Our target today is the acyl carrier protein of citrate lyase, from Bacillota, and the sequence here may be just one domain of it. In the enzyme, this small protein carries the acyl group while citrate is being cleaved. The target reads: MKILNTAVAGTLESSDVYVKVEPSDTLEISIESVVYNQFAEEIRASVESVLNELGVESGKISINDKGAIDCVIQARVETAIKRAGGNH

The site we care about is the edge of a strand, running from Leu27 to Glu32, together with a neighboring helical surface that includes Tyr36, Ala40, Arg44 and Glu48. It mixes greasy residues, such as Ile29 and Ile31, with a good deal of negative charge: Glu28 and Glu32 on the strand, Glu41 and Glu48 on the helical side. Keep that mixture in mind.

The binder is a nanobody, a single antibody domain, and its residues are numbered straight along the chain. We begin with: QVQLVESGGGLVQSGDSLRLSCTASGRISSLDRLGWYRQAPGKRRELVADIDSNGNTNYADSVKGRFTISRDNTKDTVYLQMNSLKPEDTAVYYCNAFNKDKNTYYWGKGTQVTVSS

Its third loop, CDR3, lies along the target strand. The backbones of binder residues Asn103, Tyr105 and Trp107 hydrogen-bond to the backbones of target Ile31, Ile29 and Leu27. Around that ladder, the side chains do their work. Everything I describe is computed, not measured: a model predicts each structure, and each effect comes from comparing the scores it gives to the interfaces. Each design is compared with the best one so far, which I'll call the baseline.

The first design makes two replacements in CDR3, Thr104Asp and Tyr106Leu. In the baseline, Thr104 hydrogen-bonds to target Ser30, and Tyr106 rests against target Glu28. With both replaced, predicted binding is weaker, and the baseline stays. The model offers no reliable pose, so there are no new contacts to read. One plausible reason is that Asp104 brings negative charge to a strand that already carries Glu28 and Glu32, but the two replacements can't be separated.

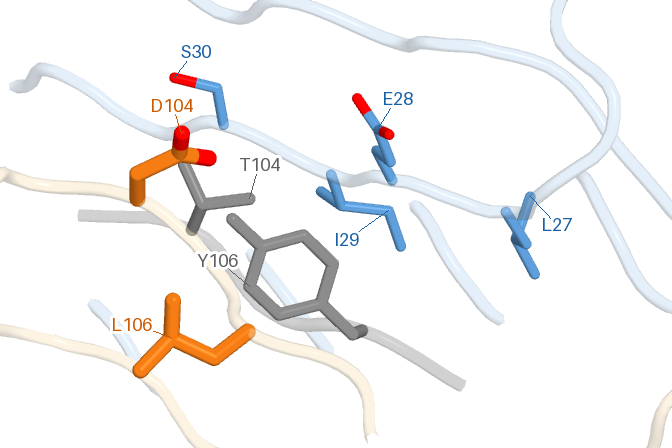
Thr104Asp and Tyr106Leu in close-up, with the old side chains in gray, the new ones in orange, and target residues Leu27, Glu28, Ile29 and Ser30 in blue. Here and below, any dashes link polar atoms that lie close in one sampled model; some don't hold up in repeat predictions, and the text doesn't count them.

Next, a single replacement in the middle of the loop: Tyr105Glu. Besides its backbone bond to Ile29, Tyr105 lies against Ile31 and Arg44 of the target. What would an acid do there? By the score, this design is inferior to the baseline, which is kept. Again the predicted placement is too uncertain to interpret. Target Arg44 might seem a natural partner for an acid, but a charged side chain is probably a poor substitute for an aromatic ring beside Ile31.

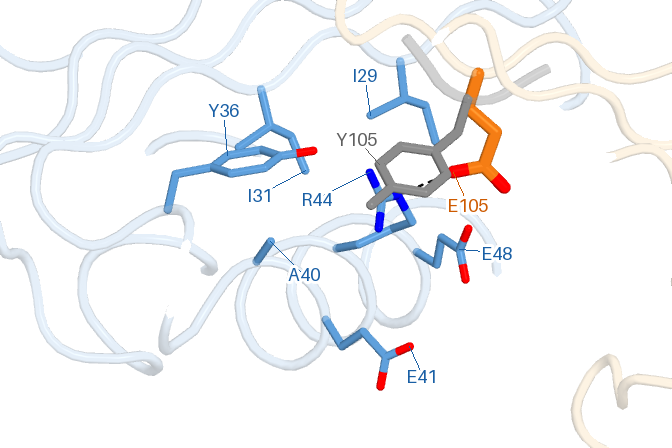
Tyr105Glu, shown with target residues Ile29, Ile31, Tyr36, Ala40, Glu41, Arg44 and Glu48.

The third design pairs Asn54Asp, in CDR2, with Tyr105Asp. Asn54 has no lasting contact with the target, while Tyr105 has the contacts we have just seen. Predicted binding is weaker than the baseline's, so neither replacement is carried forward. No trustworthy pose emerges here either. The likely problem is the same, a charged group where a ring met Ile31, though Asn54Asp may also contribute.

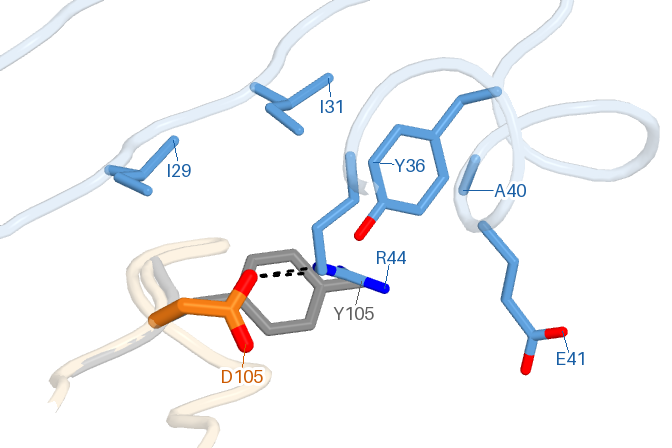
Tyr105Asp, shown with target residues Ile29, Ile31, Tyr36, Ala40, Glu41 and Arg44.

Now position 106 on its own, with Tyr106Ser. The tyrosine's recorded contact is with target Glu28. The serine design is inferior by the score, and the baseline is unchanged. The model doesn't place it with confidence, but serine is much smaller than tyrosine, so it probably covers Glu28 less well.

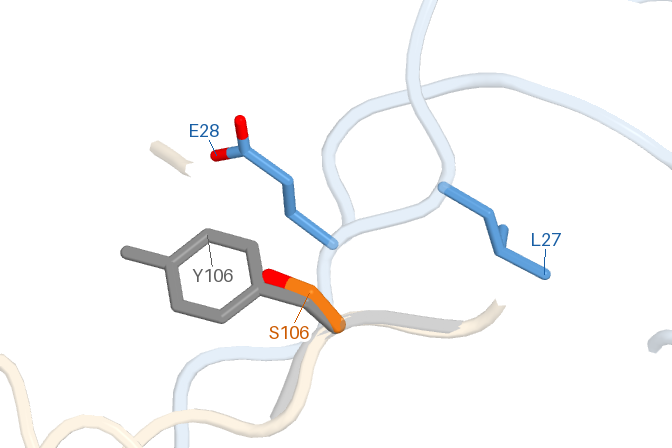
Tyr106Ser, laid onto the earlier design's pose, with target residues Leu27 and Glu28.

Two leucines come next: Asn103Leu and Tyr105Leu. Asn103 hydrogen-bonds to target Tyr36 and lies against it, as well as pairing through its backbone with Ile31. Tyr105 still covers Ile31 and Arg44. With both leucines in place, predicted binding is weaker, and the baseline holds. There is no dependable pose to examine. A likely factor is that leucine's side chain has no polar group to offer at 103, but the pair doesn't tell us which replacement matters more.

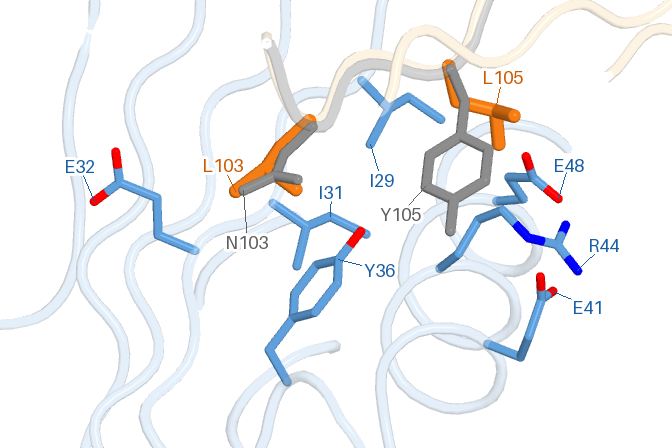
Asn103Leu and Tyr105Leu, laid onto the earlier design's pose, with target residues Ile29, Ile31, Glu32, Tyr36, Glu41, Arg44 and Glu48.

The same two positions again, with different chemistry: Asn103Lys and Tyr105Trp. The old contacts are those I have just listed. This time the design is far superior by the score, and both replacements enter the baseline. The two backbone bonds remain. Lys103 forms a salt bridge with target Glu32 and still lies against Tyr36, though the side-chain hydrogen bond to Tyr36 is gone. Trp105 keeps Ile31 and Arg44 and also reaches Ala40. Opposite charge at 103 and a larger aromatic surface at 105 both plausibly help; how much each contributes is unknown.

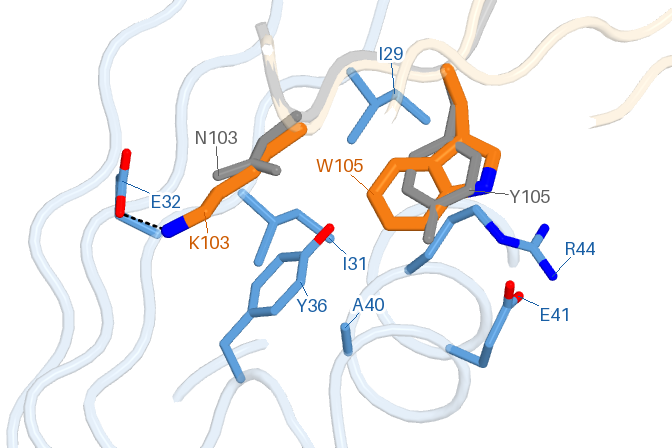
Asn103Lys and Tyr105Trp, shown with target residues Ile29, Ile31, Glu32, Tyr36, Ala40, Glu41 and Arg44.

From this new baseline, we try Lys100Glu with Trp105Tyr. Lys100 makes no lasting contact with the target; Trp105 touches Ile31, Ala40 and Arg44. Predicted binding is weaker, so Lys100 and Trp105 stay. Glu100 makes no steady contact either. Tyr105 keeps the backbone bond, Ile31 and Arg44, but loses Ala40. The smaller ring may explain part of the drop, although reversing the charge at 100 could matter too.

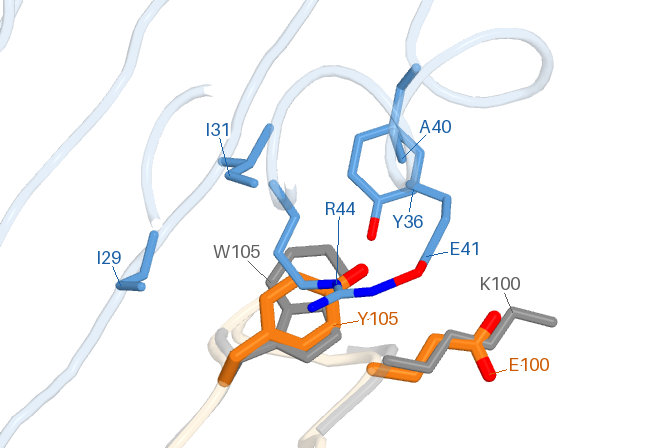
Lys100Glu and Trp105Tyr, shown with target residues Ile29, Ile31, Tyr36, Ala40, Glu41 and Arg44.

Back to position 106, now with Tyr106Arg. The tyrosine, remember, rests against target Glu28. Predicted binding is stronger, and Arg106 joins the baseline. It still lies against Glu28 and now forms a salt bridge with it, so opposite charge is the likely benefit. There are changes further away as well. The binder's own Arg44, in the framework, now touches target Asn52. Binder Arg45 hydrogen-bonds to Asn52 through its backbone and to the backbone of Glu57 through its side chain. In exchange, Gln3 loses its contact with Thr26, and Trp107 its hydrogen bond to Glu48.

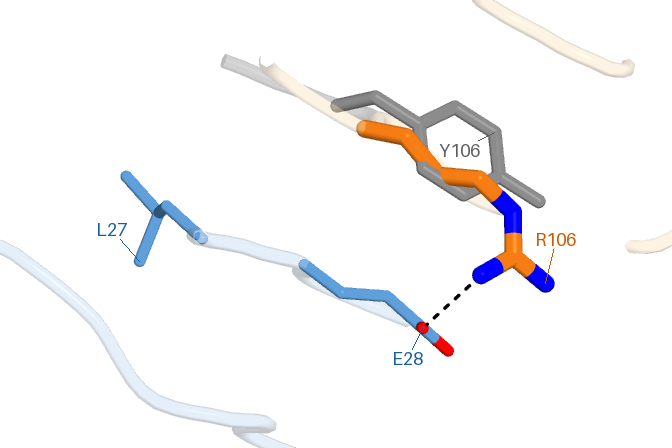
Tyr106Arg, shown with target residues Leu27 and Glu28.

Let's move to the start of the loop, with Phe98Arg. Phe98 only grazes target Tyr36. Given what we know of the site, would you expect another arginine to help? Predicted binding is much weaker, and the baseline keeps Phe98. Yet Arg98 does form a salt bridge, with Glu41, and Trp105 gains packing and a hydrogen bond to that same residue. Thr104 trades its hydrogen bond to Ser30 for simple packing. These contacts don't account for so large a loss.

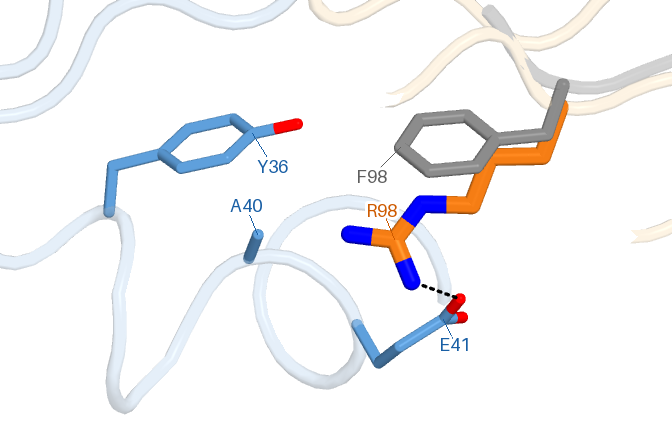
Phe98Arg, shown with target residues Tyr36, Ala40 and Glu41.

Thr104Ala is a small change on paper. In the current baseline, Thr104 lies against target Glu28 and hydrogen-bonds to Ser30. The alanine design is far inferior by the score, and Thr104 remains. Ala104 touches Ser30 but no longer reaches Glu28. Its smaller side chain probably fills the space less well.

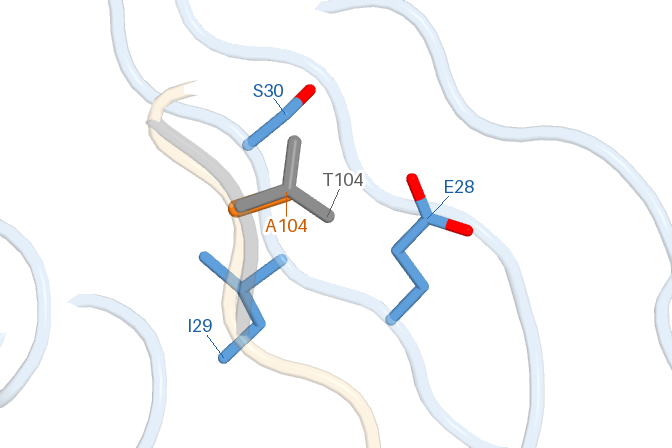
Thr104Ala, shown with target residues Glu28, Ile29 and Ser30.

Then a pair: Phe98Trp and Lys103Val. Phe98 has its slight contact with Tyr36, while Lys103 has the backbone bond to Ile31, the salt bridge with Glu32 and packing on Tyr36. Predicted binding is much weaker, and neither replacement is kept. The pose is too unsure to show new contacts. Valine cannot supply the charge that meets Glu32, which may be part of the reason, but the role of Trp98 is left open.

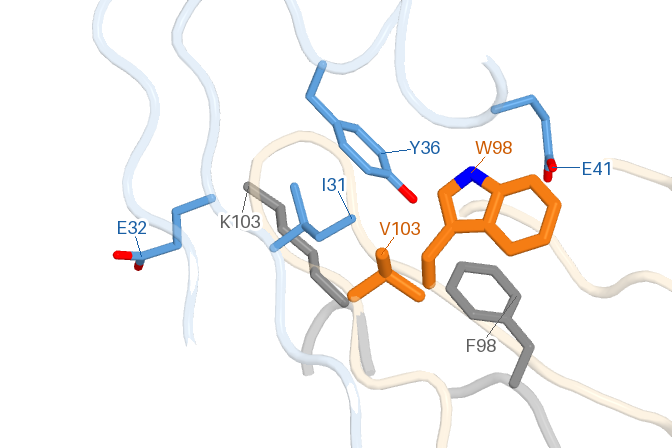
Phe98Trp and Lys103Val, shown with target residues Ile31, Glu32, Tyr36 and Glu41.

Arg106Asn tests the arginine directly. It removes a side chain that both touches target Glu28 and pairs with its charge. By the score, the asparagine design is far inferior, so Arg106 stays. Asn106 still touches Glu28, but without the salt bridge. The framework contacts of binder Arg44 and Arg45 disappear, while Gln3 regains Thr26 and Trp107 regains its hydrogen bond to Glu48. The missing positive charge is a reasonable explanation.

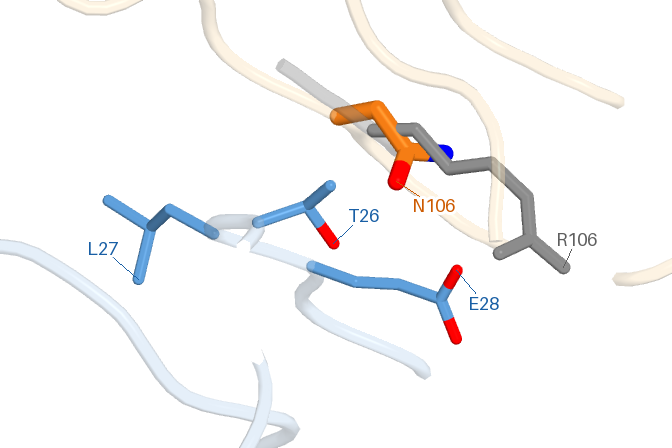
Arg106Asn, shown with target residues Thr26, Leu27 and Glu28.

Now Lys103Asn together with Trp105Asp. Lys103 holds Glu32 and Tyr36; Trp105 covers Ile31 and Arg44; both pair with the strand through their backbones. Predicted binding is much weaker, and the baseline is untouched. With no settled pose, we can only infer. Losing the aromatic ring beside Ile31 is a likely contributor, alongside the lost lysine charge.

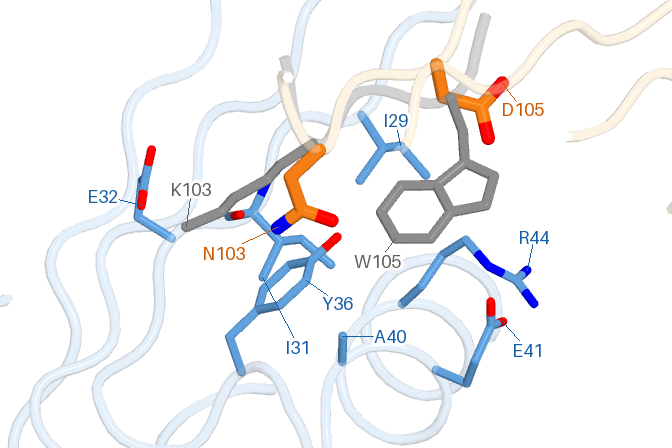
Lys103Asn and Trp105Asp, laid onto the earlier design's pose, with target residues Ile29, Ile31, Glu32, Tyr36, Ala40, Glu41 and Arg44.

A gentler-looking pair follows, Thr104Ser with Trp105Tyr. Thr104 has its hydrogen bond to Ser30 and its packing on Glu28; Trp105 has its backbone bond and its contacts with Ile31 and Arg44. The design is far inferior by the score, and both original residues stay. Ser104 touches Glu28 and Ser30 but loses the hydrogen bond. Tyr105 keeps the tryptophan's listed contacts. The framework contacts to Asn52 and Glu57 vanish, and Trp107 again bonds to Glu48. Both new side chains are smaller, which may weaken the fit, but we can't divide the blame.

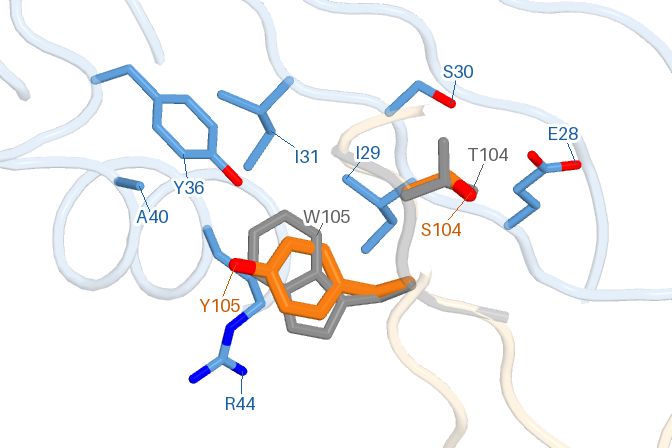
Thr104Ser and Trp105Tyr, shown with target residues Glu28, Ile29, Ser30, Ile31, Tyr36, Ala40 and Arg44.

Lys103Leu isolates position 103. The lysine has its salt bridge to Glu32, its packing on Tyr36 and its backbone bond to Ile31. Predicted binding is weaker with leucine, and Lys103 is retained. Leu103 keeps the backbone bond and touches Ile31, but Glu32 and Tyr36 are lost, even as Trp105 picks up a contact with Glu41. An uncharged side chain can't pair with Glu32, and that is the likely cost.

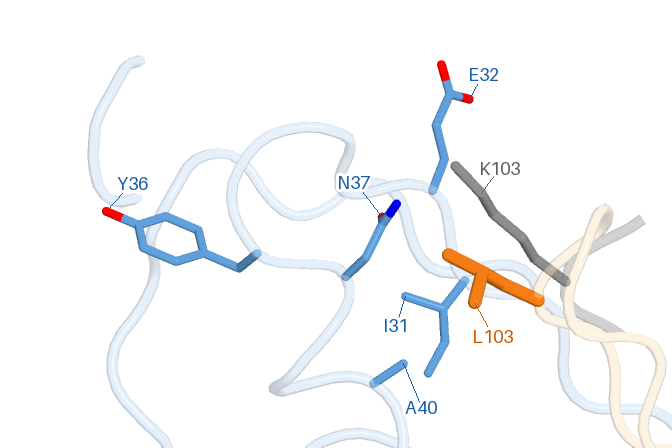
Lys103Leu, shown with target residues Ile31, Glu32, Tyr36, Asn37 and Ala40.

Finally, Phe98Tyr with Thr104Ile. Phe98 barely meets Tyr36; Thr104 has its hydrogen bond to Ser30 and its packing on Glu28. Predicted binding is essentially unchanged, so the baseline stands. Tyr98 now hydrogen-bonds to target Tyr36, while Ile104 packs against Glu28 and Ser30 without a hydrogen bond. One gain may offset one loss, though the pair can't prove it.

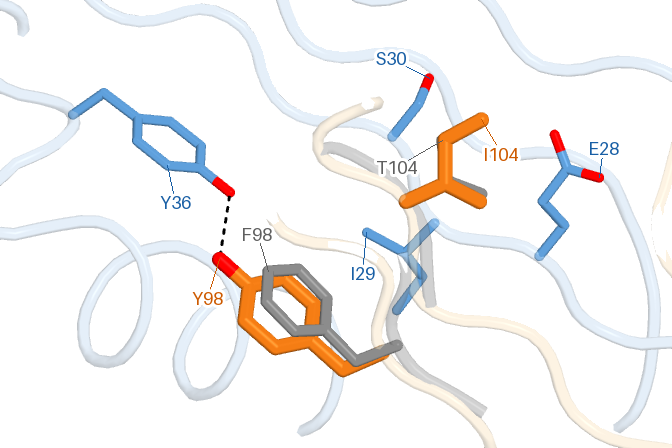
Phe98Tyr and Thr104Ile, shown with target residues Glu28, Ile29, Ser30 and Tyr36.

So the best design carries three replacements, Asn103Lys, Tyr105Trp and Tyr106Arg, and its predicted binding is far stronger than the starting design's: QVQLVESGGGLVQSGDSLRLSCTASGRISSLDRLGWYRQAPGKRRELVADIDSNGNTNYADSVKGRFTISRDNTKDTVYLQMNSLKPEDTAVYYCNAFNKDKKTWRWGKGTQVTVSS

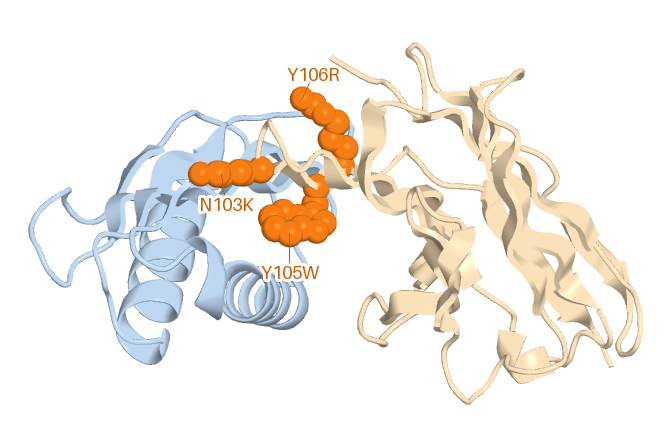
The whole complex, with the target in pale blue, the binder in pale orange, and the side chains that differ from the start as orange spheres.

What, then, does this target want from a binder? The predictions favor a loop that pairs with the strand through the backbones of 103, 105 and 107, and side chains that answer the acids beside it. At 106, the evidence is clearest: arginine, facing Glu28, beats both tyrosine and asparagine in single replacements. At 103, lysine facing Glu32 beats leucine directly; its advantage over asparagine appears only in pairs. At 105, a large aromatic is favored and acids are best avoided. Tryptophan looks better than tyrosine, but that comparison always came with a second replacement. At 104, keep some bulk: alanine is costly, threonine works, and isoleucine is tolerated alongside Tyr98. Aspartate and serine did poorly there, though only in pairs. At 98, stay with phenylalanine, or perhaps tyrosine, and avoid arginine. That last case is worth remembering: a new salt bridge, even on an acidic surface, doesn't guarantee a better predicted interface.